# An antibody Fv against ribosomal protein bS16

The target is small ribosomal subunit protein bS16 from Deinococcus radiodurans.

Target sequence: MVKIRLSRFGSAHNPHYRIVVADVRRPRDGGYIESLGHYDPRKTSENFLKIDVERANHWIAQGAQPTDTARRLLRSQGVKISKK

Starting Fv, with heavy (HC) and light (LC) chains each numbered sequentially: VH: DVQLQESGPSLVKPSQTLSLTCSVTGDSVSRNYWSWIRKFPGNRLEYMGYVYGSKITGYNPSLKSRISITRDTSKNQYYLDLNSVTTEDTATYYCANLLDDYWGQGTLVTVSA VL: DIVLTQSPATLSVTPGNSVSLSCRASQSIFQFVHWYQQKSHESPRLLIKAASTRLSGIPSRFSGSGSGTDFTLSINSVETEDFGMYFCQQDLMFPPTFGGGTKLEIK

Structure prediction before any mutation:
């Protein structure tokens, strides 16, 4: 089973996230299959969110399950997934 | 321990398909994702792509429709097919898994008339 | 694609001295740079992940630093087994990309 989720990095005062495709059978700190982009929840610049839409569409078509937050971010960038 | 071993021809003619095999021991080819990476003369490394699960692939856009990566779970092997090669495809080819830092020994493939 | 530029291309050093190898990214990759060593006729080996995390079994004379676009691999008191190629690699965005490498050679 494959999920699309946020993976936190940065500091407590400046959190950032990667948007990653991960196999749920691997340990969370064992890495991910592919990185789709990044997200700055503080929105400190116009580049606060970047998603590779083509790769995201590919993974959704393969049955990847986004978390609620990942789903909202993916839809906001034009990825073809249903509203939760 | 996990071991990866490349095999295939060392010389391929232009316009033909370069086909390589990676034999995996110590892990199941069905349970991980598996990559091909090549190193050109001059030491430039290029990530070519991966196969995951039964049919999921990710390919470097620079290779587009020329590349195919497949697997055979009964032989515990995965494969690279690169179509329509030119002399610029001359490189040392590695099978690899970057997450777990597994690499084969590499195999030099020369594309020459 | 994210371009990684390594400098210098070749670095000559006498064993015992310290060196720093540079990797510069064409856009911010935060800390998502990894450093590999490749000796002659060997496969690459991961030394440092995520800019600064040294892998188990890697000598403490290797260290990594930097964030954003500028990254450094430092080797304190170079030993004879350290000569070879060093590559940086990013995995923030697919496809992963590698720098052009720095050859570390004996002076």

All structures and changes in binding described here are computed predictions, not laboratory measurements.

## The heavy-chain loops near target R26 and Y32

The first step is HC L99Y, in CDR-H3, where the leucine rests against target G31 and Y32. The modelled interface is essentially unchanged, so the leucine stays. The tyrosine hydrogen-bonds to the backbone of target D29 and G31 but gives up the packing on Y32, apparently an even trade.

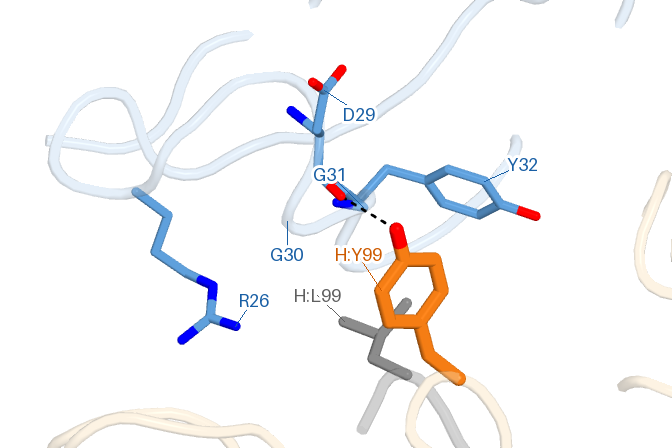
HC L99Y near target D29, G30, G31 and Y32, with the old side chain in gray, the new one in orange and target residues in blue. These views use one predicted model apiece and draw its polar contacts as dashes; only those that persist from model to model count as bonds in the text.

HC R31S and HC Y33I come together in CDR-H1. The arginine has no steady partner, and the tyrosine only grazes target Y32 and I33. The modelled interface improves, and both substitutions are carried forward. The backbone of HC S31 hydrogen-bonds to target R26 as HC N32 loses its bond there, while HC I33 makes only marginal contact. Nearby, HC Y50, HC Y52 and HC I56 gain packing on target E34, R26 and I33, respectively, so the benefit may be indirect, through a better-seated CDR-H2.

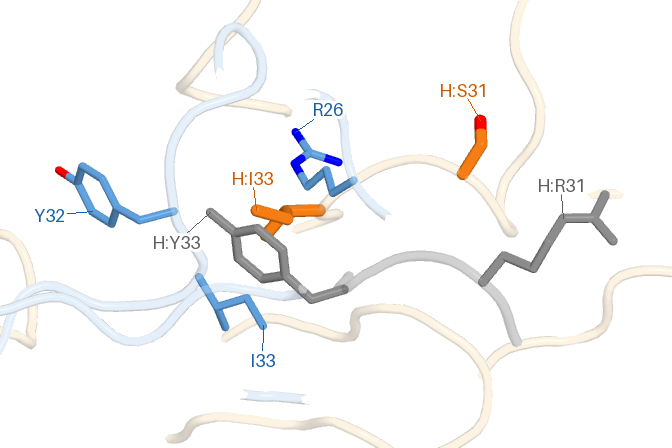
HC R31S and HC Y33I with target R26, Y32 and I33.

## The target strands around R18, E34 and H38

LC F30Y adds a hydroxyl to a CDR-L1 ring that lies against target F9, H16 and H38. The modelled interface holds level, and the substitution is not kept. The tyrosine preserves this packing and adds a hydrogen bond to target H38, which may only repay the cost of taking the hydroxyl out of water.

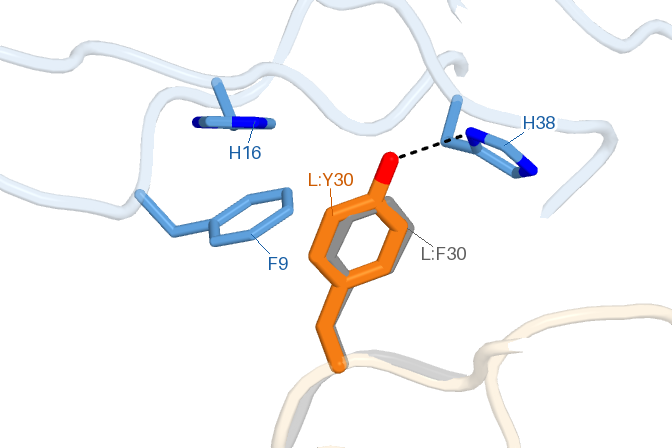
LC F30Y beside target F9, H16 and H38.

In CDR-L3, LC D91I replaces an aspartate that forms a salt bridge with target R18 and a hydrogen bond with target Y32. The modelled interface deteriorates. Only backbone hydrogen bonds to those residues remain, and the likely cost is that the arginine loses its countercharge.

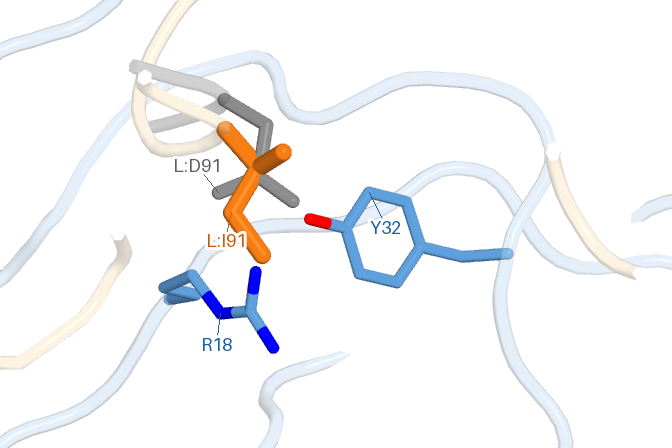
LC D91I with target R18 and Y32.

The next step pairs LC D91L, at the same salt bridge, with HC Y52F in CDR-H2, where the tyrosine hydrogen-bonds to target D23 and packs against D23, R26 and I33. Here the modelled interface deteriorates sharply. The phenylalanine touches target V2, D23 and I33 but offers no hydrogen bond, and the leucine cannot pair with the charge of target R18. Both losses plausibly contribute, in unknown shares.

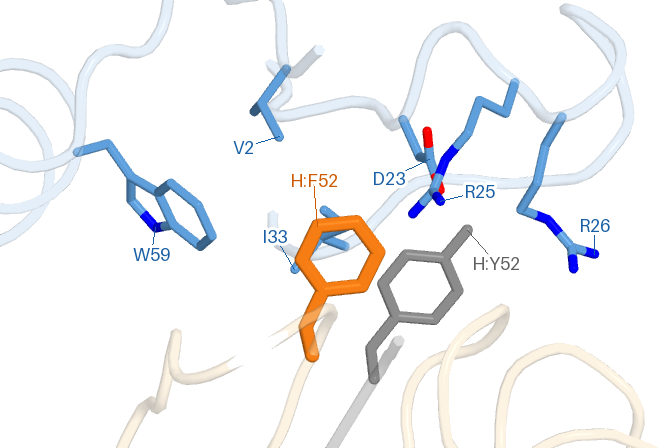
HC Y52F among target V2, D23, R26 and I33.

LC L92R alters a residue whose steady contact in the best design so far is a backbone hydrogen bond to target S35. The result is a deterioration of the modelled interface. The arginine keeps that bond and adds one to target H38, but the pose shifts and the heavy chain loses contacts with target R26 and E34. The local gain seems not to cover the disturbance elsewhere.

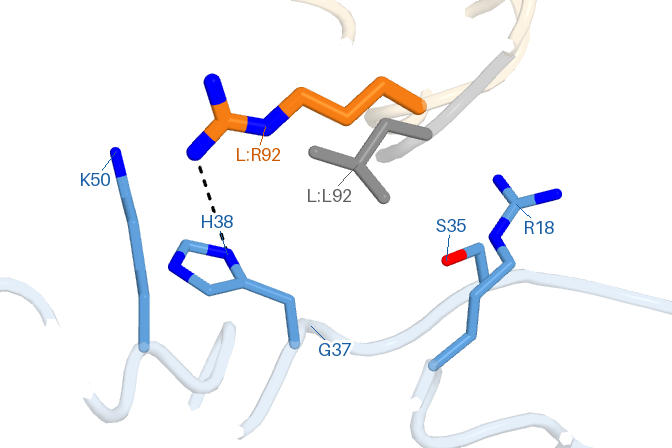
LC L92R near target S35, G37 and H38.

LC L92T, at the same backbone contact, is combined with HC Y50L, which replaces a tyrosine that lies on target I33 and E34 and hydrogen-bonds to the latter. The modelled interface deteriorates markedly. The threonine retains the bond to target S35, whereas the leucine hardly reaches target I33 and loses E34. This points toward the missing tyrosine, although neither substitution is tested alone.

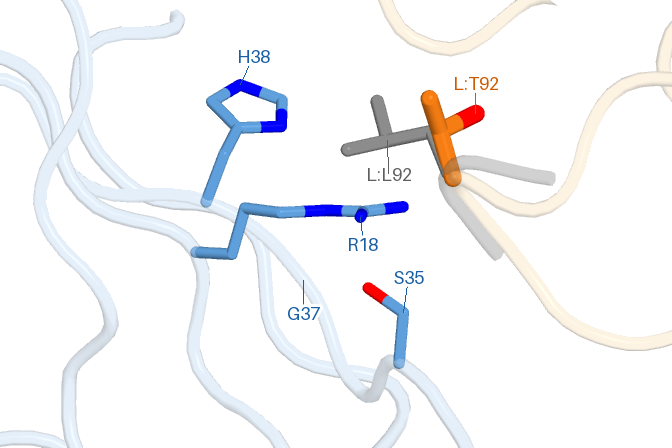
LC L92T with target R18, S35, G37 and H38.

LC F30E puts a carboxylate in place of the ring that contacts target F9, H16 and H38. The modelled interface improves, making this the best design so far. The glutamate leaves target F9 and H16 but packs against H38 and hydrogen-bonds to it, and LC F94 gains contact with target R55. Since tyrosine also bonded to that histidine without benefit, the advantage may lie in the negative charge or slimmer shape of glutamate.

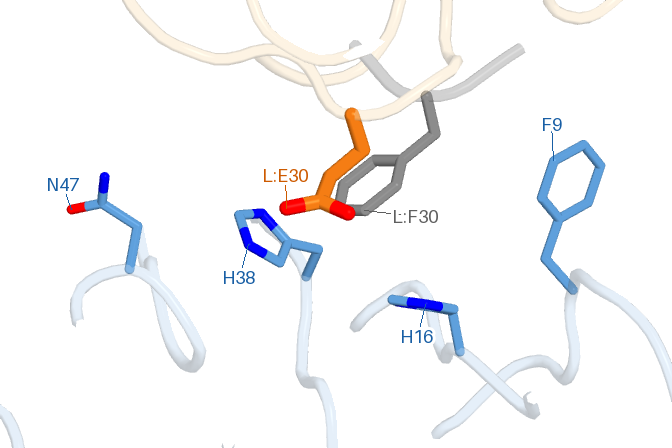
LC F30E near target F9, H16, H38 and N47.

## From target D23 to K50 and R55

HC Y52K and LC L92F are tried together. The tyrosine bonds to target D23 and lies against R26 and I33, while the leucine now touches target G37 and H38 in addition to its backbone bond with S35. The modelled interface deteriorates severely. No reliable pose emerges, so the new contacts cannot be read. Lysine might be repelled by target R26, or phenylalanine might crowd its site.

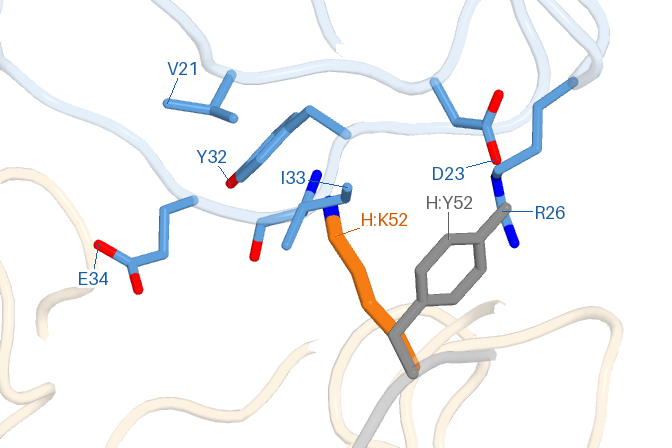
HC Y52K laid onto the earlier design's pose, with target D23, R26 and I33.

HC D100P changes a CDR-H3 residue with no steady target contact, and the accompanying LC M93F changes one that sits against target L36, G37 and K50. The modelled interface neither improves nor deteriorates, and both are set aside. The proline also finds no partner. The phenylalanine keeps the methionine's contacts and reaches target D52, while contacts with target Y32 are lost elsewhere. The light-chain site appears to have room for a larger hydrophobic group.

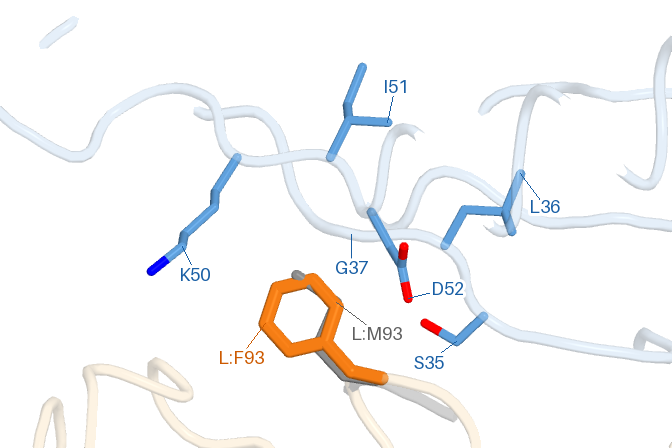
LC M93F beside target L36, G37, K50 and D52.

HC G58S adds a side chain where glycine only skims target E34 and R55. There is no appreciable change in the modelled interface, and glycine remains. The serine hydrogen-bonds to both residues, but HC Y50 loses its packing on target E34 and LC D91 a bond to target Y32, which may cancel the gain.

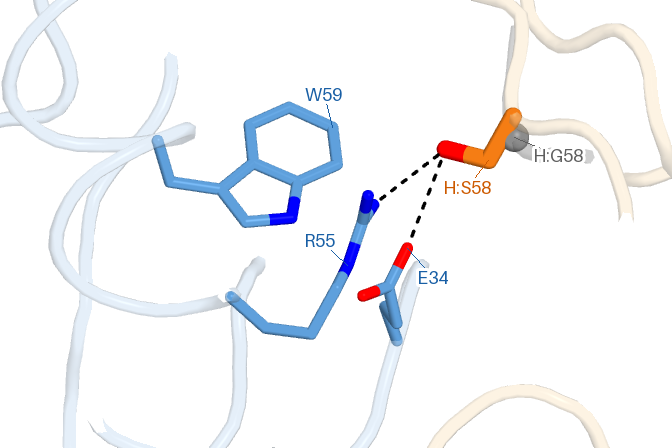
HC G58S with target E34, R55 and W59.

## CDR-L1 and the patch around target F9

LC E30Y and LC Q31I replace the glutamate bonded to target H38 and the glutamine resting on target F9. The modelled interface stays about the same, and the pair is not adopted. The tyrosine packs against target H16 and H38 and bonds to H16, while the isoleucine keeps the F9 contact. Tyrosine earlier only matched phenylalanine, so the isoleucine may be compensating, though the contacts do not show how.

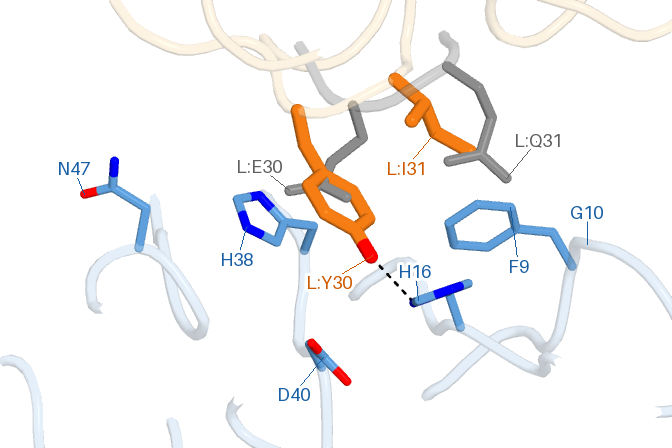
LC E30Y and LC Q31I near target F9, H16 and H38.

LC F32Y, on a ring that contacts target F9 and R18, comes with LC D91I, at the aspartate paired with that arginine. A large deterioration of the modelled interface follows. The tyrosine keeps the ring's contacts, reaches target H38 and bonds to the backbone of target Y17, but the isoleucine merely packs on R18. Because LC D91I was already unfavorable alone, the lost salt bridge probably explains at least part of the result.

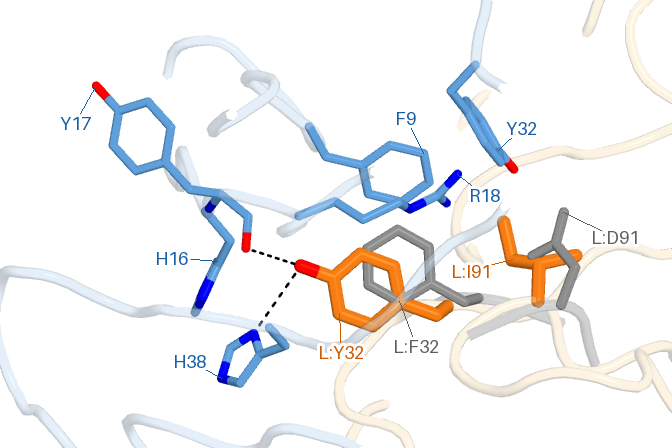
LC F32Y and LC D91I with target F9, Y17, R18 and H38.

## CDR-H2 and the edges of the interface

HC S31R restores the starting arginine where serine now only brushes target R26. The modelled interface is little changed, and serine is retained. The arginine makes a backbone hydrogen bond to target R26, as serine did earlier. This reversal suggests that HC Y33I supplied most of the benefit of the CDR-H1 pair.

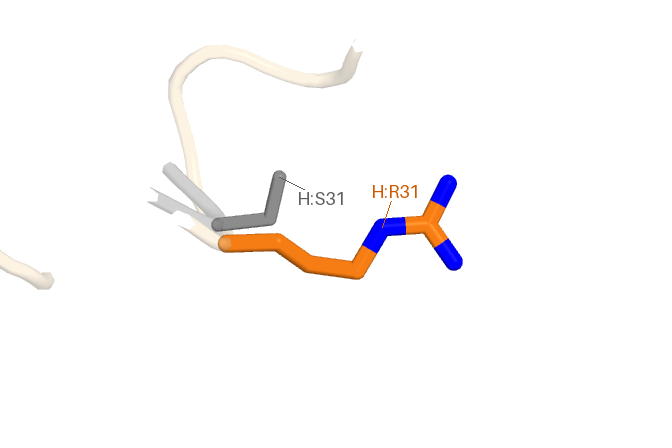
HC S31R, with no target residue close enough to be drawn.

HC N32T, at an asparagine in faint contact with target R26, is joined by HC Y50L, at the tyrosine engaging target I33 and E34. The modelled interface deteriorates steeply, and the Fv cannot be placed with confidence. Both steps containing HC Y50L fare very poorly with different companions, which implicates the loss of the tyrosine without proving it.

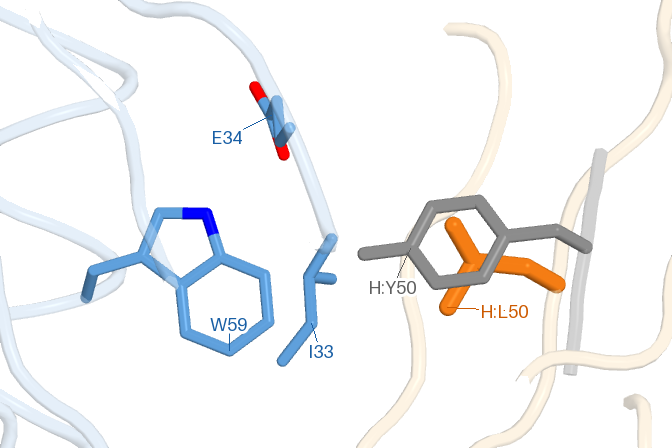
HC Y50L near target I33, E34 and W59.

LC S28L enlarges a CDR-L1 residue that scarcely reaches target K50. The modelled interface holds steady, so the serine stays. The leucine finds target N47, while LC D91 loses its backbone bond to target R18. A little extra packing at the rim seems to offer no net benefit.

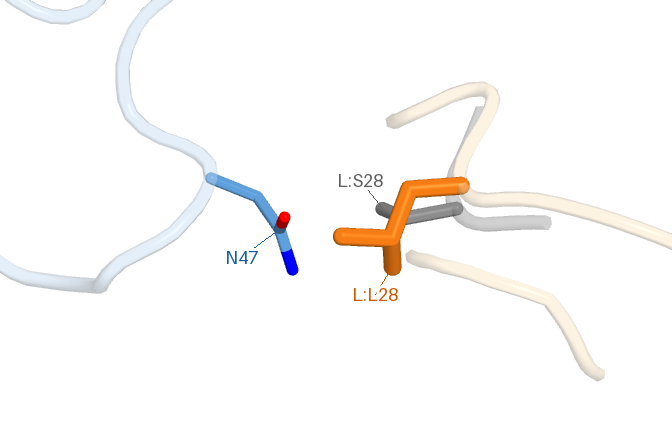
LC S28L beside target N47.

HC Y52D, made alone, exchanges the tyrosine that bonds to target D23 and covers R26 and I33 for a short acid. The modelled interface deteriorates greatly, leaving no dependable pose. Aspartate probably fails to fill the ring's space and also brings a like charge close to target D23. The steps with phenylalanine and lysine here, though each has a second substitution, fit a need for both ring and hydroxyl.

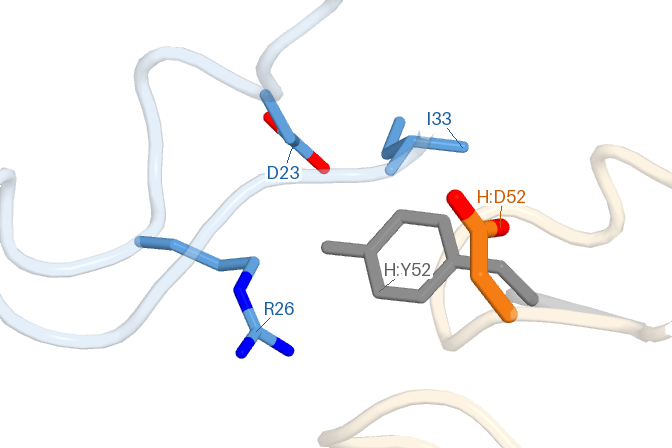
HC Y52D laid onto the earlier design's pose, with target D23, R26 and I33.

HC N32G removes the side chain of a residue that grazes target R26, while LC E30F replaces the glutamate bonded to target H38. The modelled interface deteriorates. The glycine remains marginal, and the phenylalanine recovers its packing on target F9, H16 and H38 without the hydrogen bond. LC F94 also loses target R55. Undoing the favorable LC F30E is the simplest explanation, although a more flexible CDR-H1 could contribute.

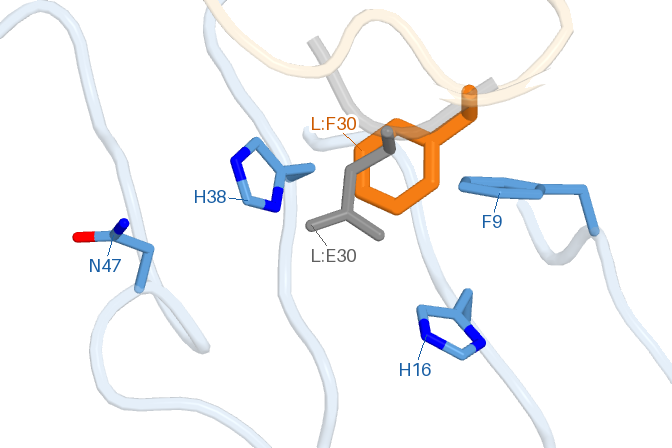
LC E30F with target F9, H16, H38 and N47.

## The interface as a whole

The best design overall carries HC R31S, HC Y33I and LC F30E, and its confidently modelled interface is greatly improved over the start.

Its sequence: VH: DVQLQESGPSLVKPSQTLSLTCSVTGDSVSSNIWSWIRKFPGNRLEYMGYVYGSKITGYNPSLKSRISITRDTSKNQYYLDLNSVTTEDTATYYCANLLDDYWGQGTLVTVSA VL: DIVLTQSPATLSVTPGNSVSLSCRASQSIEQFVHWYQQKSHESPRLLIKAASTRLSGIPSRFSGSGSGTDFTLSINSVETEDFGMYFCQQDLMFPPTFGGGTKLEIK

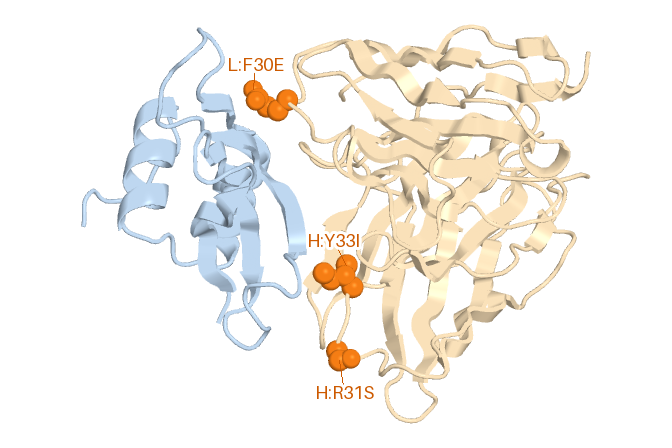
The whole final complex, with the target in pale blue, the binder in pale orange and side chains that differ from the start as orange spheres.

The predictions favor a binder that gives the charged residues on the strands of bS16 specific partners: aspartate at LC 91 for target R18, and tyrosines at HC 50 and HC 52, whose hydroxyls reach target E34 and D23 while their rings pack on I33. Around these, LC F32 covers target F9 and R18, and the hydrophobic run from LC L92 to LC F94 lies along target E34 to H38. The predictions also prefer glutamate to phenylalanine at LC 30, facing target H38, and probably isoleucine to tyrosine at HC 33.

HC 31, HC 58, HC 99, HC 100, LC 28, LC 31 and LC 93 appear tolerant of the substitutions tried, but added contacts there bring no predicted gain in binding. The changes to avoid are a hydrophobic residue at LC 91, an arginine at LC 92, and the loss of either CDR-H2 tyrosine at HC 50 or HC 52, notably to an acid beside target D23.